How does an antibody grip a helical surface where lysines and arginine lie close to acidic side chains, with hydrophobic patches in between? Covering a charge means stripping away its water, and a partner that suits one residue may repel the next. That is the problem posed by this type II toxin-antitoxin RelE/ParE family toxin from Bacillota.

Target: MLFVIEYYTENGICPVFDFIKDQSPKEQAKILREIDLLEEFGLSLGLPHIKKIQGYEDLWELRIKHSSNNFRIFYFCYTGGRFVLLHGIRKTTGKTPSKDLKIADKRRIKYLERSD

Starting antibody Fv: VH: EVQLVESGGGLVQPGGSLRLSCAASGFTLSNRLINWVRQAPGKGLEWVGEIISIGYSITTHYAESVKGRFTISRDDSKNSLYLQMNSLKTEDTAVYYCARLSSLGGYDLDTDEQSKPWGQGTTVTVSS VL: DIVMTQTPLSLSVTPGQPASISCKSSQSLDDNGGNIGLNWVLQKPGQSPQRLIYEVSNRFSGVPDRFSGSGSGTDFTLKISRVEAEDVGVYYCMQLDLPTTFGQGTKLEIK

Structure prediction before any mutation:
Amino acid sequence: MLFVIEYYTENGICPVFDFIKDQSPKEQAKILREIDLLEEFGLSLGLPHIKKIQGYEDLWELRIKHSSNNFRIFYFCYTGGRFVLLHGIRKTTGKTPSKDLKIADKRRIKYLERSD
Amino acid sequence: EVQLVESGGGLVQPGGSLRLSCAASGFTLSNRLINWVRQAPGKGLEWVGEIISIGYSITTHYAESVKGRFTISRDDSKNSLYLQMNSLKTEDTAVYYCARLSSLGGYDLDTDEQSKPWGQGTTVTVSS
Amino acid sequence: DIVMTQTPLSLSVTPGQPASISCKSSQSLDDNGGNIGLNWVLQKPGQSPQRLIYEVSNRFSGVPDRFSGSGSGTDFTLKISRVEAEDVGVYYCMQLDLPTTFGQGTKLEIK
Repeated sequence: MLFVIEYYTENGICPVFDFIKDQSPKEQAKILREIDLLEEFGLSLGLPHIKKIQGYEDLWELRIKHSSNNFRIFYFCYTGGRFVLLHGIRKTTGKTPSKDLKIADKRRIKYLERSD
Repeated sequence: EVQLVESGGGLVQPGGSLRLSCAASGFTLSNRLINWVRQAPGKGLEWVGEIISIGYSITTHYAESVKGRFTISRDDSKNSLYLQMNSLKTEDTAVYYCARLSSLGGYDLDTDEQSKPWGQGTTVTVSS
Repeated sequence: DIVMTQTPLSLSVTPGQPASISCKSSQSLDDNGGNIGLNWVLQKPGQSPQRLIYEVSNRFSGVPDRFSGSGSGTDFTLKISRVEAEDVGVYYCMQLDLPTTFGQGTKLEIK
């Protein structure tokens, strides 16, 4: 199956681009490599690379680690094998803040409304 | 079809310059990590440098052996990367590849050529 | 830079027999339980390198299941359970943390 990566954009701003640009070159490279894996393998990539978010209809996280740093990119599966990257975070604890999940879910809903 | 194609190799004298091209087809160069790798005759693979692209933002890194002499650039109008090689030395003689060294996604796997992360390479010979 | 050391540099194998290639890094590639950017590629005679293994142990699409990768820390291994004639060429390990570095290569030949 052919998969496509789309970066969520709103008003000319792409939050996941901005998130990646804030990281070090080594971290940027690791994040881009893991996105390449998602593009090639999709959901068959499985753990530890991806995880479905409990409590949300269709929200997933791409899990990236580099050295002691942990990153998450939240995305959802749109029609036609399209993964839409919504929001990125650098985790400093083992728990994802609920505010970041709400940001991702809000962007997912906005994306779906615009695609009607 | 998704691929990277190198060109611009040739014969050049020591101290000369040459610009190699890496043309991408089937994908855009934004949000990509692309590497230049070379292989001297009868030798192993040697990393030359890389370009990290995040939208219009680019960052480049180089092997110590070429730093200050080689420059990687991106031209979005031609969907291409360039390796500008200055002050060439005989030890720069090699086949040069541009490649995505990470796992590649988004490719149509109907043909072998579409799934290759490495191009065919272009030969640079630096000789008197 | 992380130095990658392959052993052996040359390997001659009877068809149908196993082969094992070692790759050692000058520092740990462990990434706090994350995926380790250690790949294997094969360069068949007269060809460009082709991908085999990503992140230590995962085969790329189309790679036969006789190829397997393993390892952690500084020690990594590529195994071929039953060598076939099409497996001849030079095998490289490479690590993808910046800057990317390659092992010296291991030439696999058929007896």

Every complex here is a computed model, and every outcome is predicted rather than measured. Numbering runs sequentially along each chain, not by an antibody scheme. Binder residues carry VH or VL; all others belong to the target. Each mutant is built on, and compared with, the reference, our best design so far.

VH S57 rests against K21, while VL D97 forms a salt bridge with K26 and a hydrogen bond with H66. Does swapping S to G at VH position 57, with D to N at VL position 97, weaken the interaction?

Prediction: Yes, greatly. The model finds no reliable placement for the antibody. Losing the negative charge could matter, as could a looser VH loop.

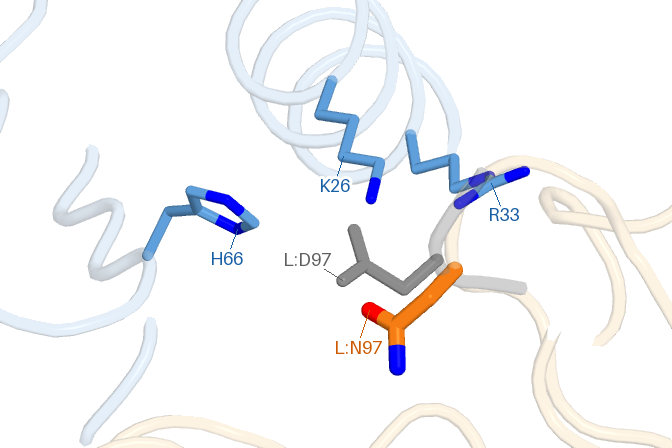
D to N at VL position 97 beside K26, R33 and H66, with the old side chain gray, the new orange and target residues blue. Here and below, any dashes link polar atoms that lie close in one sampled model; the text follows the consensus of the predictions, so the two can differ.

VL G37 has no steady contact with the toxin. Would G to E at this position hurt how the binder sticks?

Prediction: No, it should help, actually, and this mutant becomes the reference. The glutamate lies against K30 and R33 and forms salt bridges with both, which probably outweighs repulsion from nearby E34.

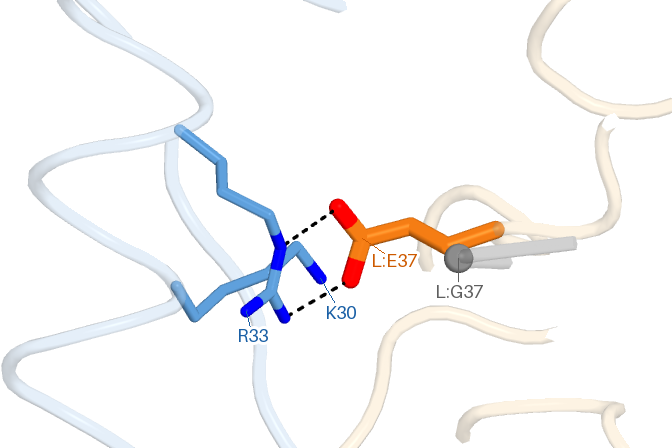
G to E at VL position 37, with K30 and R33.

VH Y107 has no steady partner, while VL E37 pairs with K30 and R33. How would Y to V at VH position 107, with E back to G at VL position 37, change the interaction?

Prediction: It likely wouldn't, so the reference keeps its glutamate. The salt bridges vanish, VH V107 grazes L2, and VL N35 regains a hydrogen bond to H49. The valine may compensate, but the contacts don't show how.

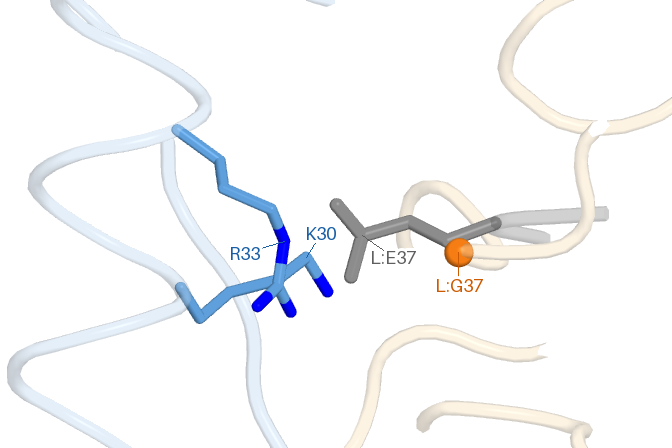
E to G at VL position 37, with K30 and R33.

VH I54 nestles among F17, I20, K21 and Q28, and VH G55 brushes F17. Does swapping I to A at position 54 and G to Y at position 55 weaken the interaction?

Prediction: Yes, severely. Alanine retains only F17, and tyrosine leans on C14. Shrinking the isoleucine plausibly leaves a hydrophobic patch underfilled, though replacing glycine may also strain the loop.

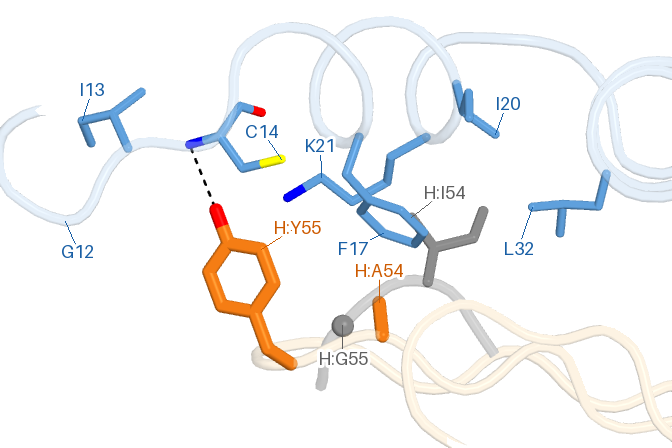
I to A and G to Y at VH positions 54 and 55, with C14, F17, I20 and K21.

VH G106 lightly touches E40, as VL G33 does K65. Would G to Y at VH position 106, with G to Q at VL position 33, hurt binding?

Prediction: Yes, it is expected to hurt. Tyrosine only skims M1 and E40, glutamine finds no partner, and VL D31 loses its salt bridge to K30. The added bulk may disturb the loops for little return.

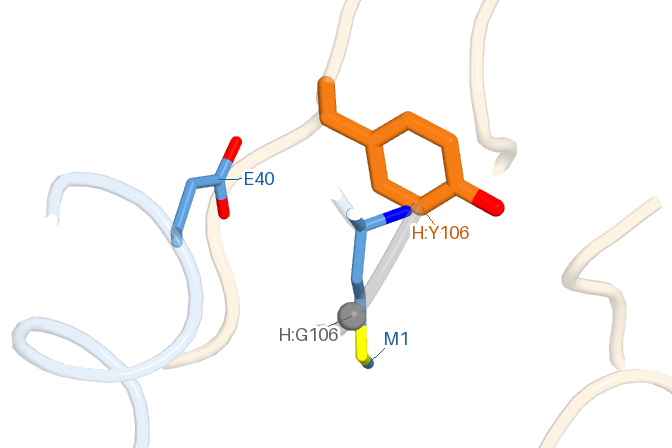
G to Y at VH position 106 near M1 and E40, with the old binder overlaid on the new pose.

VH S103 sits against D36; VL L98 lies along K26 and hydrogen-bonds to it through the backbone. How would S to Y at VH position 103, with L to K at VL position 98, change the interaction?

Prediction: It would weaken it sharply. Tyrosine contacts D36 and E40, but the lysine holds nothing, and VL D97 loses its salt bridge to K26. A positive charge beside K26 is one plausible culprit.

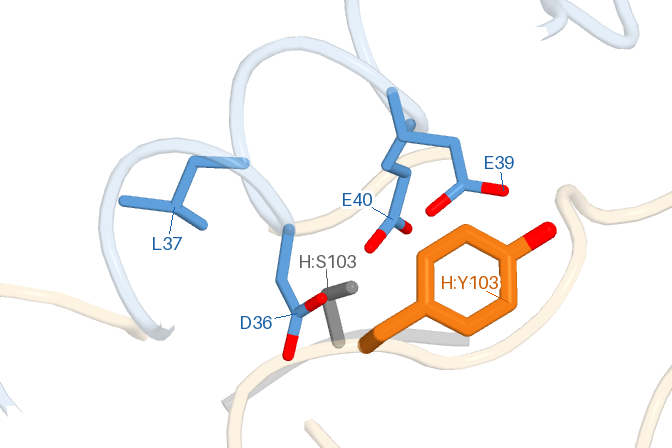
S to Y at VH position 103, with D36, L37, E39 and E40.

VH L109 makes no lasting contact, while VL N32 touches S67 and hydrogen-bonds to its backbone. Does L to E at VH position 109, with N to D at VL position 32, weaken the interaction?

Prediction: No, it is essentially unaffected, and neither swap is kept. VL D32 trades S67 for a backbone hydrogen bond with K65. Neither new charge forms a salt bridge, perhaps explaining the indifference.

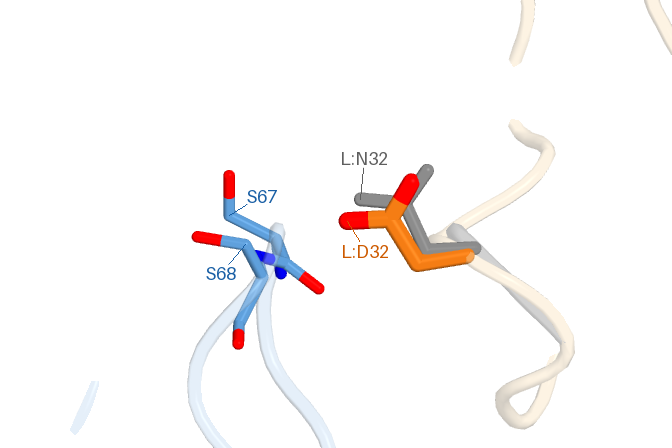
N to D at VL position 32, with S67 and S68.

VH G55 and VL G33 just reach F17 and K65, respectively. Would G to K at VH position 55, with G to Q at VL position 33, hurt how the binder sticks?

Prediction: Yes, badly. No trustworthy pose emerges, so there are no contacts to interpret. Either loop may depend on glycine's small size or backbone freedom.

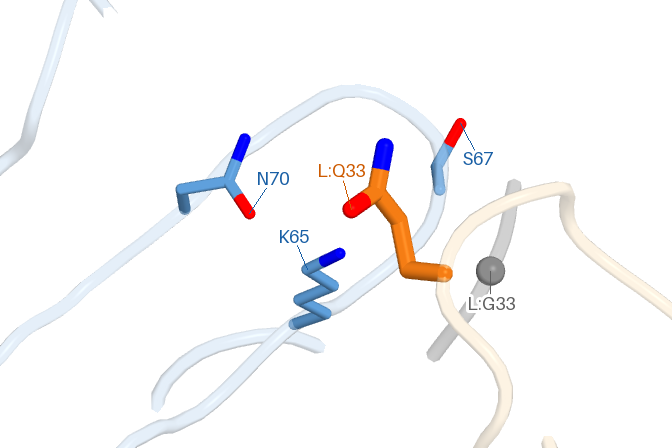
G to Q at VL position 33, overlaid on the reference pose, with K65, S67 and N70.

VH L33 covers A29, L32 and R33, while VL D97 engages K26 and H66. How would L to D at VH position 33, with D to Q at VL position 97, change the interaction?

Prediction: It would weaken it drastically, leaving the antibody's placement uncertain. Burying aspartate against nonpolar surface is probably costly, and glutamine cannot form a salt bridge with K26.

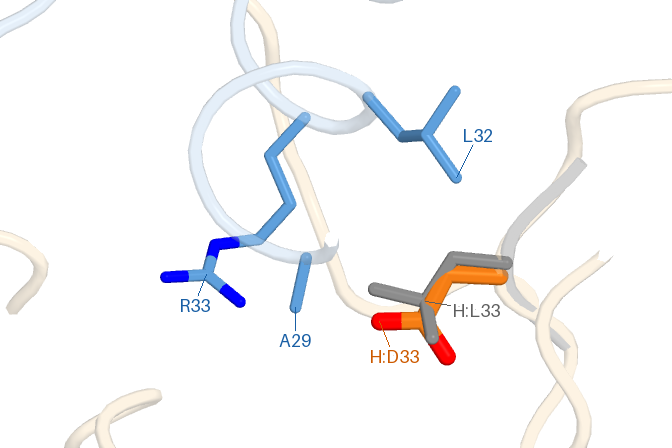
L to D at VH position 33, overlaid on the reference pose, with A29, L32 and R33.

VH S103 contacts D36, and VL F60 meets F41. Does S to G at VH position 103, with F to P at VL position 60, weaken the interaction?

Prediction: No, the modelled interaction tightens, and both swaps enter the reference. Glycine only grazes D36 and E40, and proline has no steady contact, so the contacts don't explain the gain. Loop shape might.

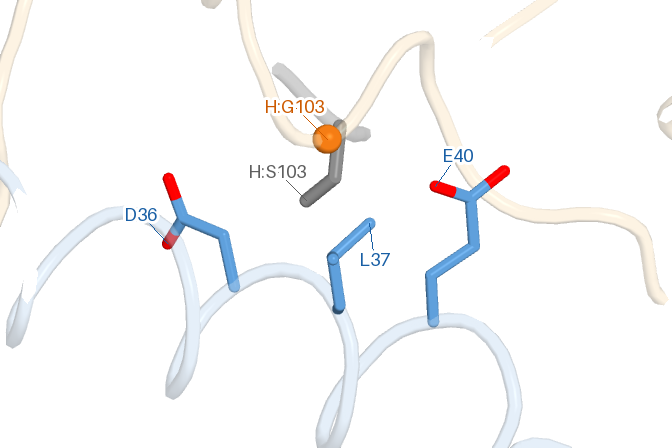
S to G at VH position 103, with D36, L37 and E40.

VH S57 touches K21; VL L96 rests on R33 and hydrogen-bonds to it through the backbone. Would S to V at VH position 57, with L to N at VL position 96, hurt binding?

Prediction: Yes, it should hurt. Both replacements keep those same contacts, leaving the loss unexplained.

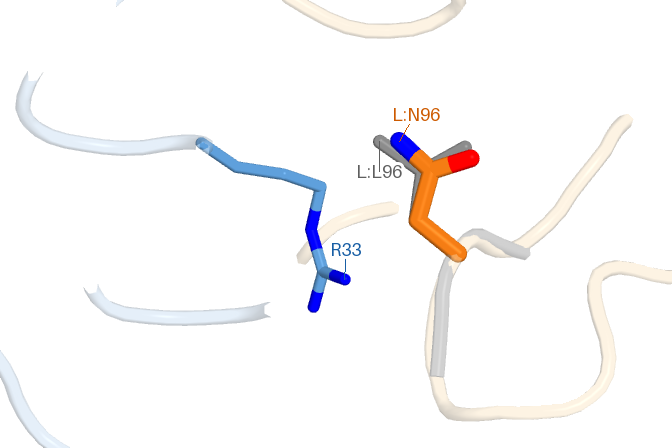
L to N at VL position 96, with R33.

VH Y107 now lies against E40. VL D31 pairs with K30 and hydrogen-bonds to the backbone of H66 and S67. How would Y to H at VH position 107, with D to Y at VL position 31, change the interaction?

Prediction: Probably very little, and the reference stands. Histidine loses E40, and the new tyrosine simply rests on S67, suggesting that the lost contacts are dispensable here.

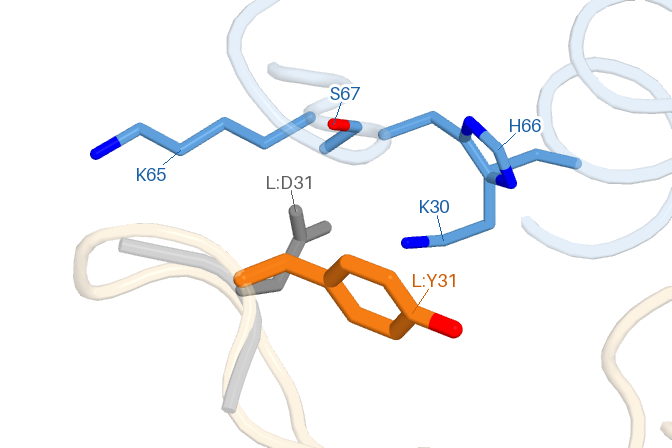
D to Y at VL position 31, with K30, K65, H66 and S67.

VH G55 skims F17, while VL N35 touches H49 and hydrogen-bonds to K30 and E34. Does G to F at VH position 55, with N to L at VL position 35, weaken the interaction?

Prediction: Yes, it does. Phenylalanine meets F17 and leucine meets P48 and H49, but the hydrogen bonds disappear. An amide can serve both a base and an acid, which may suit this spot better; losing the glycine could also contribute.

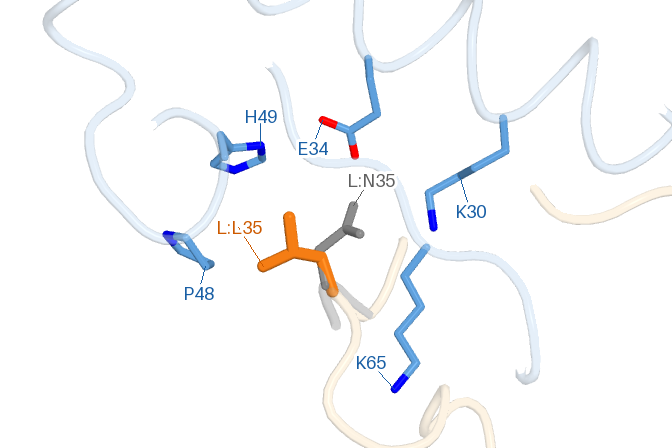
N to L at VL position 35, with K30, E34, P48 and H49.

VH R32 forms salt bridges with D36 and E39, and VH L104 brushes E40. Would R to K at position 32, with L to G at position 104, hurt how the binder sticks?

Prediction: No, it should actually help, and this mutant becomes the reference. Lysine only grazes L32, D36 and E39, and glycine D36 and E40. However, VH G105 gains a backbone hydrogen bond to E40, VH S102 shifts its hydrogen bond from D36 to the R33 backbone, and VH V2 reaches L2. A slimmer CDR-H3 may settle better against the helix, though neither swap is tested alone.

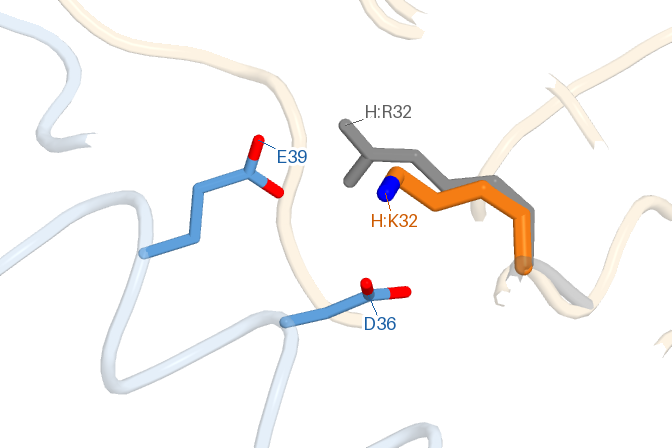
R to K at VH position 32, with D36 and E39.

That mutant is the overall best, predicted to bind far better than the start. It carries VL E37 and P60 along with VH K32, G103 and G104.

Final design: VH: EVQLVESGGGLVQPGGSLRLSCAASGFTLSNKLINWVRQAPGKGLEWVGEIISIGYSITTHYAESVKGRFTISRDDSKNSLYLQMNSLKTEDTAVYYCARLSGGGGYDLDTDEQSKPWGQGTTVTVSS VL: DIVMTQTPLSLSVTPGQPASISCKSSQSLDDNGGNIELNWVLQKPGQSPQRLIYEVSNRPSGVPDRFSGSGSGTDFTLKISRVEAEDVGVYYCMQLDLPTTFGQGTKLEIK

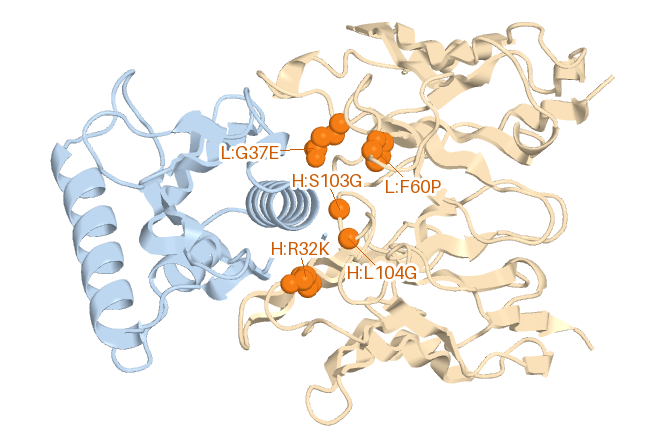
The whole final complex, with the target pale blue, the binder pale orange and side chains that differ from the start as orange spheres.

So what does this toxin want? The predictions favor charges matched locally: glutamate at VL 37 for K30 and R33, the only swap tested alone, and arginines at VH 100 and VL 51 for D36, E39 and E40. They favor nonpolar cover from VH I54 over F17 and I20, VH L33 over A29 and L32, and VL Y54 over L37 and F41. Leucines at VL 96 and 98 lie along R33 and K26, while VL N35 and VL D97 supply hydrogen bonds.

More tentatively, since these swaps come in pairs, the predictions favor glycine at VH 55, 103, 104 and 106 and at VL 33, and serine at VH 57. They argue against shrinking VH I54, neutralizing VL D97, making VL N35 nonpolar, or putting a charge in place of VH L33 or VL L98.